Side-chain swaps in a nanobody against a bacterial helix-turn-helix protein

The target is a bacterial helix-turn-helix type 11 domain-containing protein, possibly just one domain of it.

Target sequence: MQIQREENRKLHGTKEMTKEMTKEMNSAIKMLMKENPMISASEIAKILSVSAESVRYRIKIMKRAGEIQRKGSTKKGRWEIMT

Starting nanobody, numbered sequentially like the target: QVQLQESGGGLVQPGGSLRLSCAASGSLSKFSVFGWYRQAPGKQREQVATILSDGYTLYADSVKGRFTISRDNAKNTVYLQMNSLKPEDTAVYYCNAYLLGYGGPSEESWGQGTQVTVSS

Here is the predicted structure of the unmutated complex.
Amino acid sequence: MQIQREENRKLHGTKEMTKEMTKEMNSAIKMLMKENPMISASEIAKILSVSAESVRYRIKIMKRAGEIQRKGSTKKGRWEIMT
Amino acid sequence: QVQLQESGGGLVQPGGSLRLSCAASGSLSKFSVFGWYRQAPGKQREQVATILSDGYTLYADSVKGRFTISRDNAKNTVYLQMNSLKPEDTAVYYCNAYLLGYGGPSEESWGQGTQVTVSS
């Protein structure tokens, strides 16, 4: 199968994303975390129609950058939006 | 329990426009996420457009610039304005509402669907 200019797999397969797409995804993730501080990456992925891997990766980066943090235990932790 | 009812589907020529409506029973302010999905014959249901409670919107690449999702909280209604319709937009369109649980499970509701057919 030939790859077309509409390579949507790069948006959903943890591949290359533009800076604009990344900002939009980060903002949507934070909004969902604000509405449900116990939301899982899988639920976020379902709502945003992206792979759970992409969501986990965005979460990892935002945690490293100090934009979000997880408070409490791994199983019963809650998301906190820092920036 | 929220119930969702779509309307506004029909037959339209290529290049035409339709506006779909999704009326929700109960308060729209309880729901964090509304969306439109579509399913063409022989294909999986796909996301078309999503609107979050703060007004943030998301679109499938295939519809960006042509479709606009909006919500009217006073009327408990979500809309999908579809412009520049193409034959590949032919599908059953479903409304979806998602109530995020605060510390508990989330709830999801689907409408029954409305047919959109784009044909000469």
């Amino acid at each position: 199968m030939q790859i077309q200019r509409e390579e949507n797999r790069k948006l959903h397969g943890t591949k290359e994303m533009t800076k604009e797409m990344t900002k939009e995804m980060n903002s949507a993730i934070k909004m969902l975390m604000k509405e449900n501080p116990m939301i899982s990456a899988s639920e976020i992925a379902k709502i945003l129609s992206v792979s759970a891997e992409s969501v986990r990766y965005r979460i990892k980066i935002m945690k490293r950058a100090g934009e979000i943090q997880r408070k409490g235990s791994t199983k019963k932790g809650r998301w906190e939006i820092m920036t | 329990q929220v119930q969702l009812q779509e309307s506004g589907g029909g037959l339209v020529q290529p290049g035409g426009s339709l506006r779909l409506s999704c009326a929700a029973s109960g308060s729209l302010s309880k729901f964090s996420v509304f969306g439109w999905y579509r399913q063409a014959p022989g294909k999986q249901r796909e996301q078309v457009a999503t609107i979050l409670s703060d007004g943030y919107t998301l679109y499938a690449d295939s519809v960006k610039g042509r479709f606009t999702i909006s919500r009217d909280n006073a009327k408990n209604t979500v809309y999908l304005q579809m412009n520049s319709l193409k034959p590949e937009d032919t599908a059953v369109y479903y409304c979806n509402a998602y109530l995020l649980g605060y510390g508990g499970p989330s709830e999801e509701s689907w409408g029954q669907g409305t047919q959109v057919t784009v044909s000469s």

All structures and outcomes here come from prediction rather than measurement, and real binding may differ.

Step 1 applies S32N+S106D to the starting nanobody, and the result ranks far worse. Originally, Ser32 in CDR1 grazes the target's Met31 and Glu35, while Ser106 in CDR3 hydrogen-bonds to its Glu43. The variant cannot be placed reliably on the target. An aspartate facing Glu43 could bring charge repulsion, but either swap may be responsible. The starting sequence remains the working design.

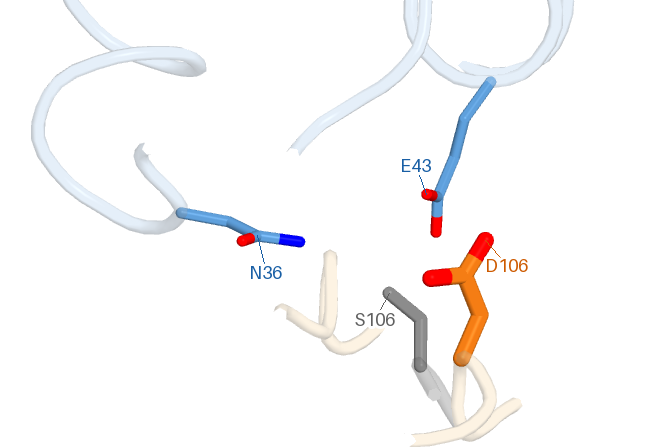
S106D near the target's Asn36 and Glu43, with the variant laid onto the earlier pose, the old side chain gray, the new one orange and target residues blue. These views use one predicted model apiece and draw its polar contacts as dashes; the text follows the consensus of the predictions, so the two can differ.

Step 2, G103L, ranks about the same. This CDR3 glycine only brushes the target's Asn36 and Met38. Leucine settles against Met38, a reasonable hydrophobic partner, but the binder's Leu100 loses touch with the target's Leu32. The gain and loss may cancel, and Gly103 stays.

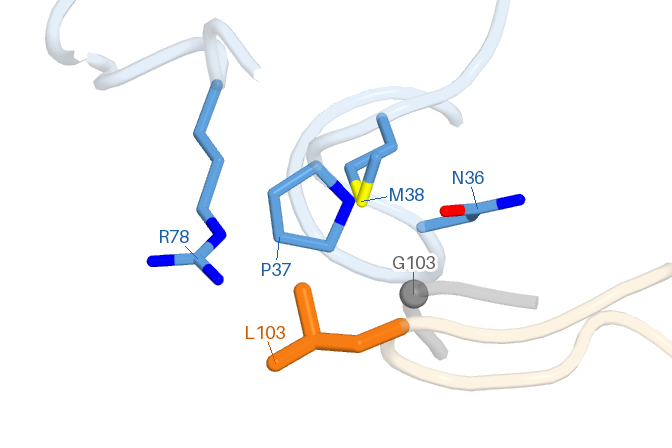
G103L beside the target's Asn36, Pro37, Met38 and Arg78.

Step 3 tries Y56T+G101R and gives a better predicted binder. In CDR2, Tyr56 lies against the target's Glu24 and Ala28 and hydrogen-bonds to the Glu24 backbone; the smaller threonine keeps only the packing with Glu24. In CDR3, Arg101 makes a backbone hydrogen bond to the target's Asn36, which glycine merely skimmed. The binder's Gly103 also bonds to Asn36 through backbone, and framework Tyr37 gains a hydrogen bond to the target's Ser49. The nanobody may be seating itself better overall, though neither swap can be credited alone. Both enter the working design.

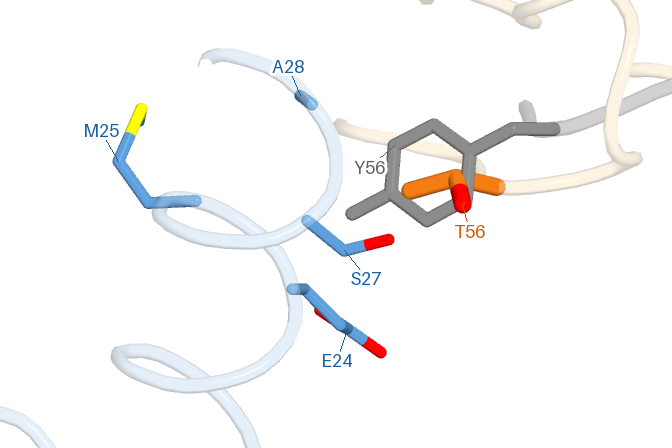
Y56T with the target's Glu24, Met25, Ser27 and Ala28.

In step 4, G104N leaves the ranking essentially unchanged. Gly104 in CDR3 has a backbone hydrogen bond to the target's Asn36, which fades to a faint contact with asparagine. Meanwhile the binder's Tyr102 comes to rest against the target's Arg78. The loop seems to trade one contact for another, and the swap is not kept.

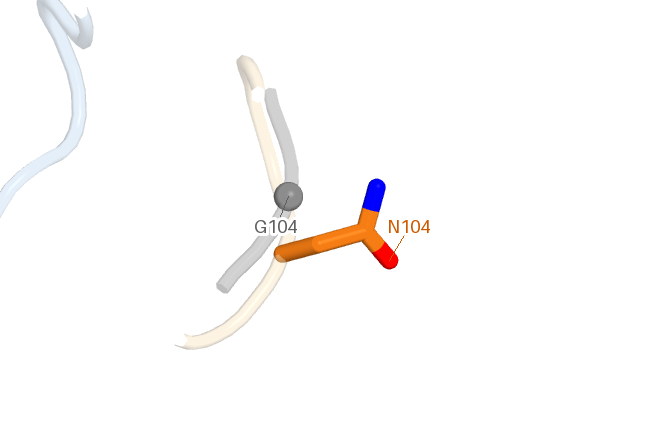
G104N, with no target residue close enough to be drawn.

Step 5, D54M+P105K, makes a much poorer predicted binder. Asp54 in CDR2 is only loosely in touch with the target's Ser27 and Met31, as is Pro105 in CDR3 with its Glu43. After the swaps, no dependable binding arrangement emerges. Such faint contacts do not explain the failure, although losing proline's backbone constraint could reshape CDR3. Both swaps are dropped.

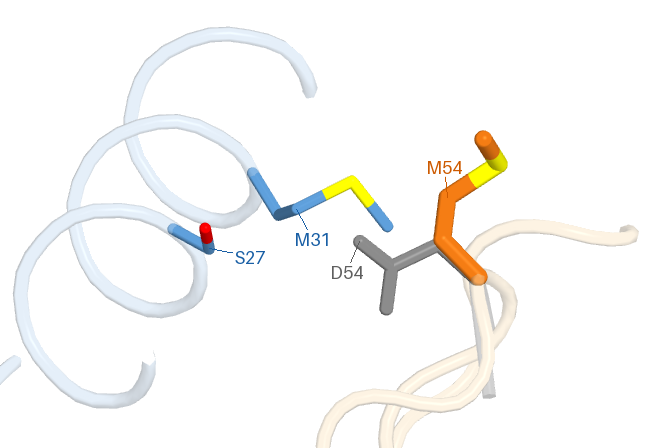
D54M near the target's Ser27 and Met31.

With V33I+T57G in step 6, the design ranks worse. Val33 in CDR1 sits against the target's Ile47, and isoleucine reaches Leu32 as well. Gly57 in CDR2 gives up threonine's marginal contact with the target's Glu24. The binder's Phe31 and Tyr98 pick up packing with the target's Glu35 and Lys46, respectively. However, hydrogen bonds from the binder's Ser32 to Glu35 and Tyr37 to Ser49 disappear, along with Leu100's contact with Leu32. Isoleucine may crowd its neighbours, or glycine may loosen CDR2. Neither is retained.

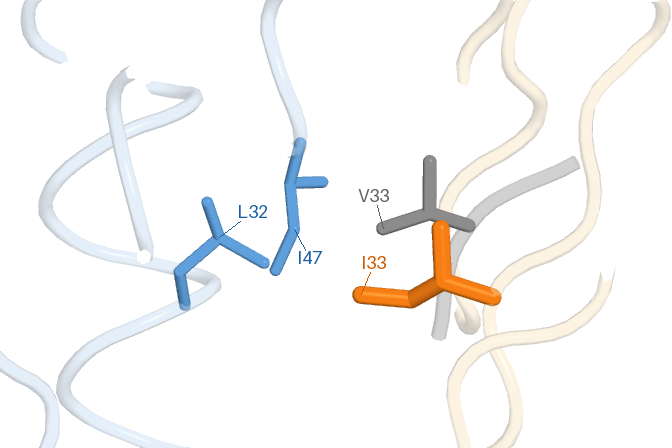
V33I with the target's Leu32 and Ile47.

Step 7 introduces S53P+Y102R, which ranks worse. Ser53 in CDR2 lightly contacts the target's Met31 and Glu35, and proline packs more closely with Met31. Tyr102 leans on the target's Pro37 and hydrogen-bonds to Arg78; arginine keeps only the Pro37 contact, and its charge is an unpromising match for Arg78. The binder's Phe31 and Tyr98 again gain packing, while its Ser32 loses the bond to Glu35 and Leu100 leaves Asn36. The cost cannot be assigned to one swap, and the working design stands.

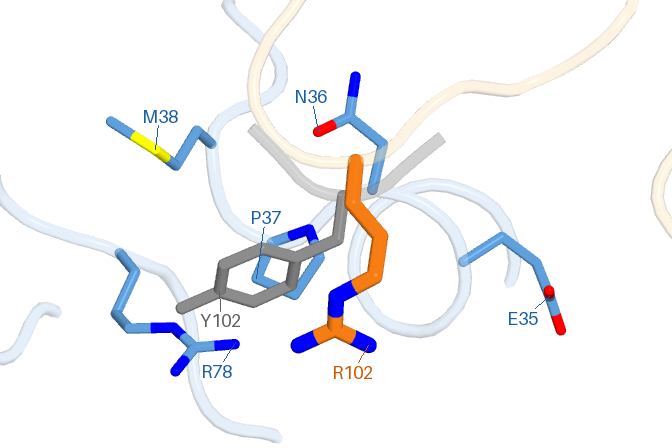
Y102R among the target's Glu35, Asn36, Pro37, Met38 and Arg78.

For step 8, R101G+S106L, the ranking is about level. Glycine at 101 retains the backbone hydrogen bond to the target's Asn36, so that bond does not require arginine. Leu106 gives up serine's side-chain bond to the target's Glu43, keeps the backbone one, and nestles against Glu43 and Ile47. The peripheral gains and losses of step 7 recur without a drop in rank, so they probably do not explain that result alone. Arg101 and Ser106 stay.

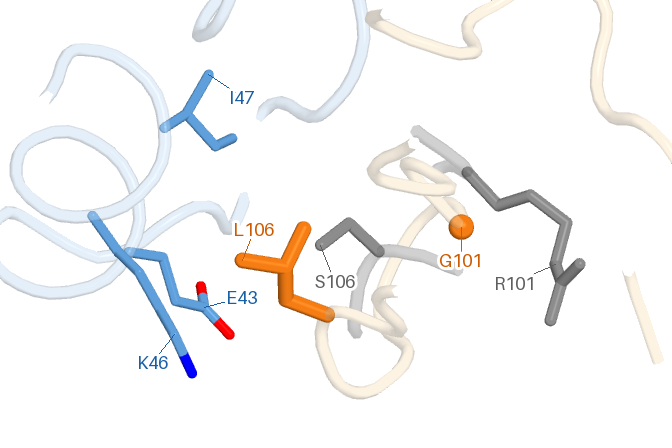
S106L and R101G, shown with the target's Glu43, Lys46 and Ile47.

D54F, in step 9, yields a poorer predicted binder. Where aspartate hardly meets the target's Ser27 and Met31, phenylalanine presses against Met31 and Glu35. The binder's Tyr102 also gains packing with Arg78, but its Leu100 contact and Gly103 backbone bond with the target's Asn36 are lost. A large hydrophobic group here may shift the nanobody at CDR3's expense, which would also fit the failed pair containing Met54. Asp54 is kept.

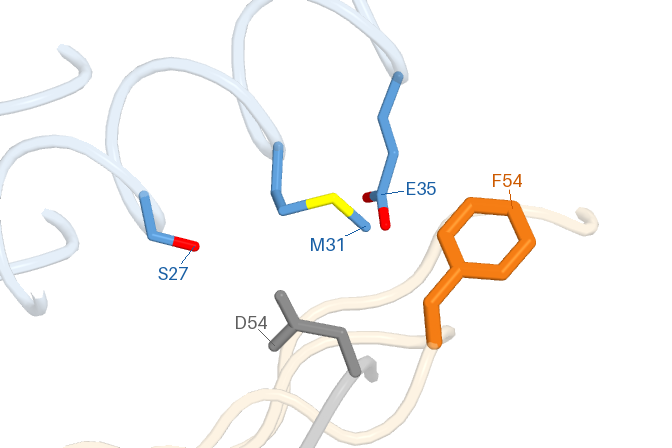
D54F beside the target's Ser27, Met31 and Glu35.

Step 10 makes the swap Y98Q and ranks worse. At the base of CDR3, both tyrosine and glutamine contact the target's Ile47, but the variant loses the backbone bond between the binder's Gly103 and the target's Asn36. A broad aromatic ring probably covers isoleucine and supports the loop better than a flexible polar chain. Tyr98 remains.

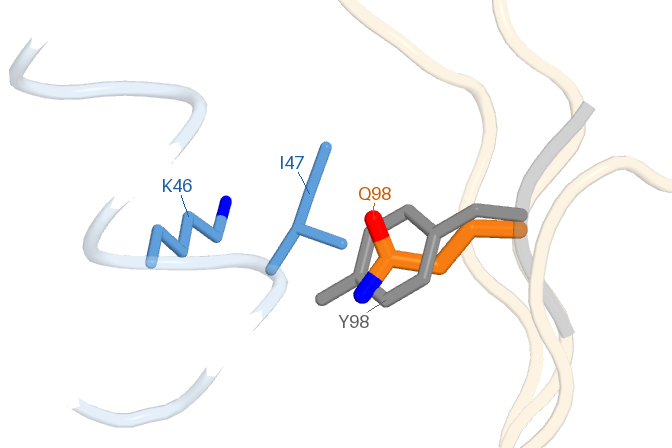
Y98Q next to the target's Lys46 and Ile47.

Y102L in step 11 is neither a better nor a poorer predicted binder to any clear degree. Leucine exchanges tyrosine's contacts with the target's Pro37 and Arg78 for packing against Met38. The bond to Arg78 therefore looks dispensable. Gly103 again loses its backbone bond to the target's Asn36, so that loss need not lower the rank by itself. The swap is set aside.

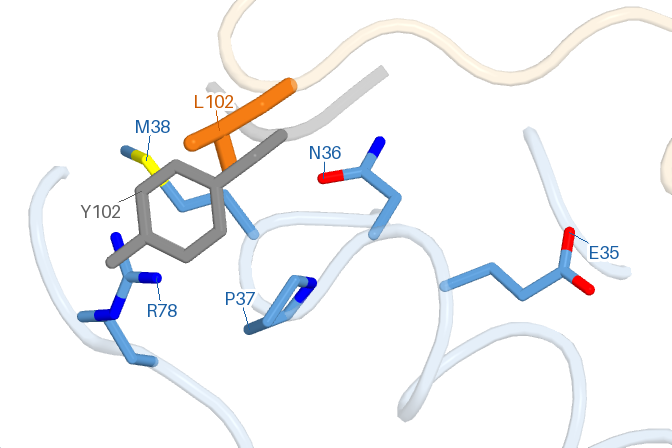
Y102L with the target's Glu35, Asn36, Pro37, Met38 and Arg78.

In step 12, S32M+V33Y ranks far worse. In the working design, Ser32 lies against the target's Glu35 and hydrogen-bonds to it, while Val33 meets its Ile47. The variant has no trustworthy placement on the target. Methionine removes the hydroxyl, and both swaps add bulk where CDR1 already meets the target, so crowding is a plausible cause. Both are discarded.

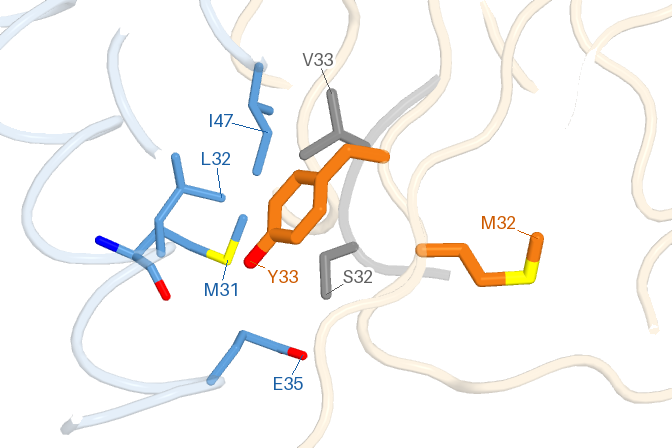
V33Y and S32M laid onto the earlier design's pose, with the target's Met31, Leu32, Glu35 and Ile47.

Step 13 tests S106F, and the ranking hardly moves. Serine's backbone and side-chain hydrogen bonds to the target's Glu43 give way to a ring resting along Glu43 and Lys46. Both of these charged residues have nonpolar stems, and covering them may make up for the lost bonds. Ser106 stays in the working design.

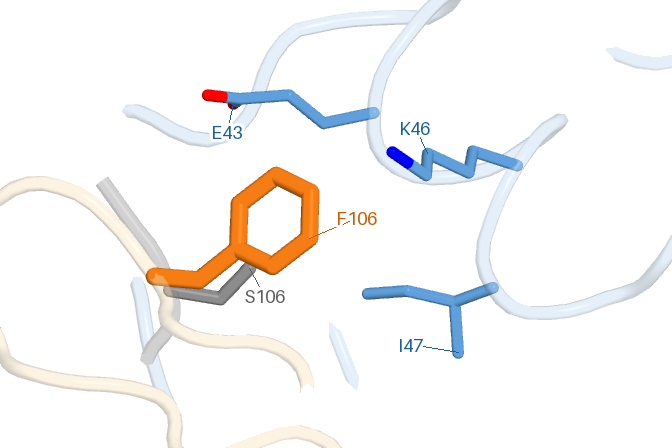
S106F alongside the target's Glu43, Lys46 and Ile47.

Step 14, T57I, produces a better predicted binder. Isoleucine, like threonine, makes only glancing contact with the target's Glu24, but the neighbouring Thr56 now reaches the target's Ala28. The benefit appears indirect: a branched hydrophobic side chain may steady this end of CDR2, consistent with the poorer showing of the pair containing Gly57. Ile57 joins the working design.

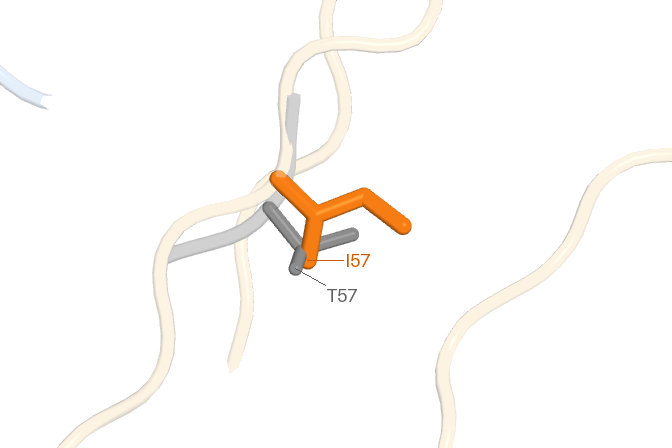
T57I, with no target residue near enough to be shown.

The swaps in step 15 are I57E+Y98K, and together they rank far worse. Glu57 remains at the fringe of the target's Glu24, now with a like charge. Lys98 still contacts the target's Ile47, but puts a positive charge near its Lys46. The binder's framework Gln47 gains hydrogen bonds to the target's Ser49 and Ile47 backbone, and Tyr102 meets Arg78. CDR2, however, loses packing from Leu52 to the target's Leu32, Thr56 to Ala28, and Leu58 to Met25. The new polar bonds apparently cannot compensate, and either swap could contribute. Neither is carried forward.

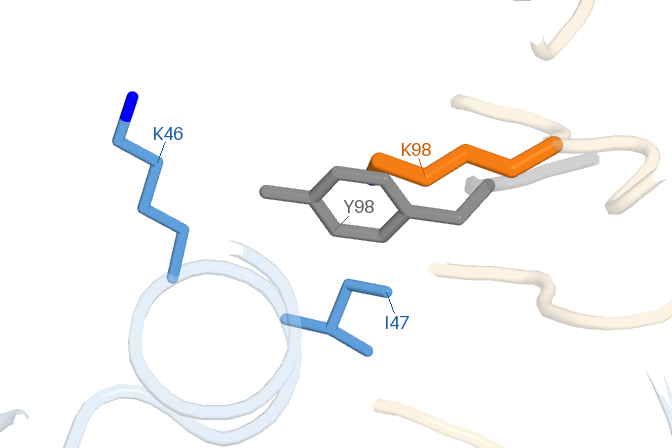
Y98K near the target's Lys46 and Ile47.

Step 16 combines L100V+Y102P in CDR3 and ranks better. Leu100 contacts the target's Leu32 and Glu35, whereas valine keeps only Glu35. Pro102 replaces tyrosine's packing against the target's Pro37 with light touches along Glu35, Asn36 and Pro37. The binder's Ser53 also loses a hydrogen bond to Glu35. These reduced contacts do not explain the improvement. Valine and proline both restrict the backbone and may favor a suitable loop shape, but their effects are not separated. Both go into the working design.

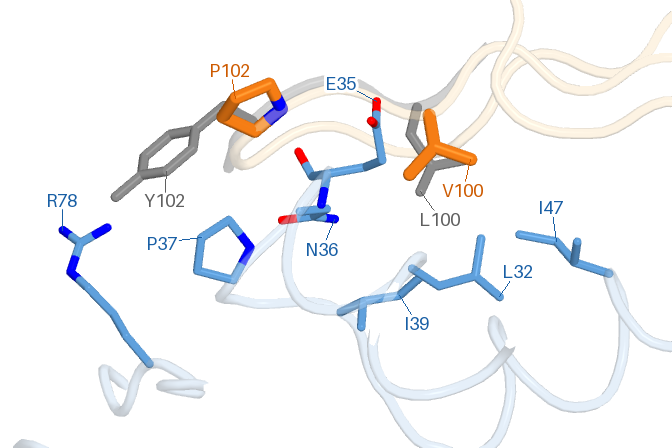
L100V and Y102P with the target's Leu32, Glu35, Asn36, Pro37, Ile39, Ile47 and Arg78.

With F31L+S106A in step 17, the design ranks much as before. Neither phenylalanine nor leucine at this CDR1 position has a lasting contact with the target. Ala106 keeps the backbone hydrogen bond to the target's Glu43 and loses the side-chain one, again suggesting that the serine hydroxyl is optional. The working design is left unchanged.

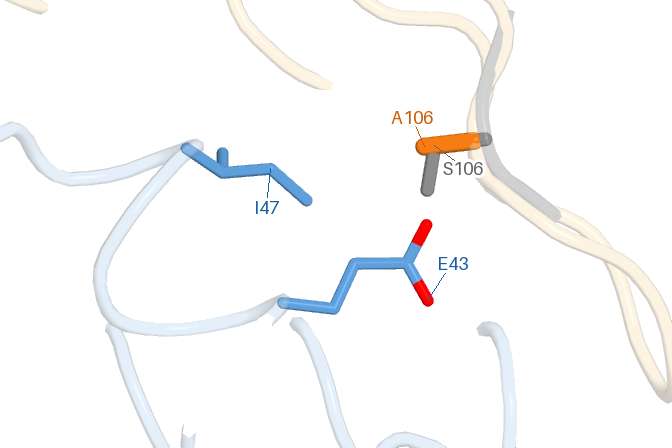
S106A beside the target's Glu43 and Ile47.

The best design overall is the one from step 16, carrying Y56T+T57I+L100V+G101R+Y102P. It ranks far better than the start, and its predicted interface is moderately confident.

Final sequence: QVQLQESGGGLVQPGGSLRLSCAASGSLSKFSVFGWYRQAPGKQREQVATILSDGTILYADSVKGRFTISRDNAKNTVYLQMNSLKPEDTAVYYCNAYLVRPGGPSEESWGQGTQVTVSS

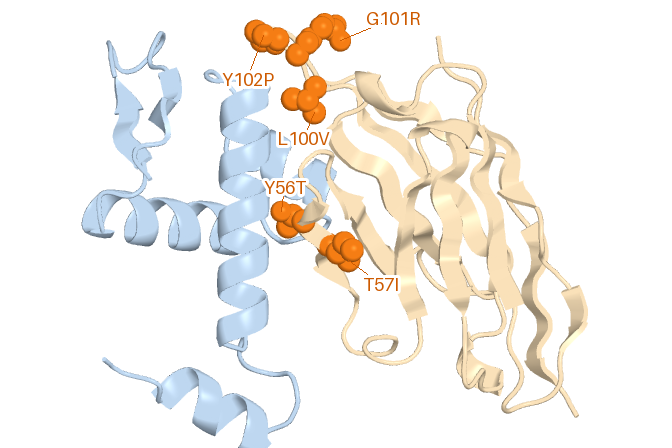
The whole final complex, with the target pale blue, the binder pale orange and side chains that differ from the start as orange spheres.

For this target, the predictions favor nonpolar coverage of its helical surface, with polar contacts around it. In CDR2, Leu52 covers the target's Ala28, Met31 and Leu32, Thr56 meets Glu24 and Ala28, and Leu58 lies against Glu24 and Met25. A branched hydrophobic residue at binder position 57 helps, seemingly indirectly. The target's Ile47 is met by a compact Val33 and an aromatic Tyr98, which outranks glutamine there.

Among the polar contacts, the binder's small Ser32 hydrogen-bonds to the target's Glu35, framework Tyr37 bonds to Ser49 with Gln47 alongside, and Glu108 forms a salt bridge with Lys46. Tyr37, Gln47, Leu52, Leu58 and Glu108 were never swapped, so their importance is inferred from contacts alone. CDR3 holds the target's Asn36 through backbone bonds at Gly103 and Gly104, and the predictions favor Val100 and Pro102 as a pair. Binder position 106, facing Glu43, accepts serine or phenylalanine, and also leucine or alanine in the pairs tried.

The predictions disfavor a bulky hydrophobic residue at binder position 54. With less certainty, because the swaps came in pairs, they also disfavor enlarging positions 32 and 33, or placing like charges together, as with an acid at 57 or 106 or a base at 98 or 102. Extra contact alone is a poor guide here: what ranks well appears to be a fit that keeps both CDR2 and CDR3 seated on the target.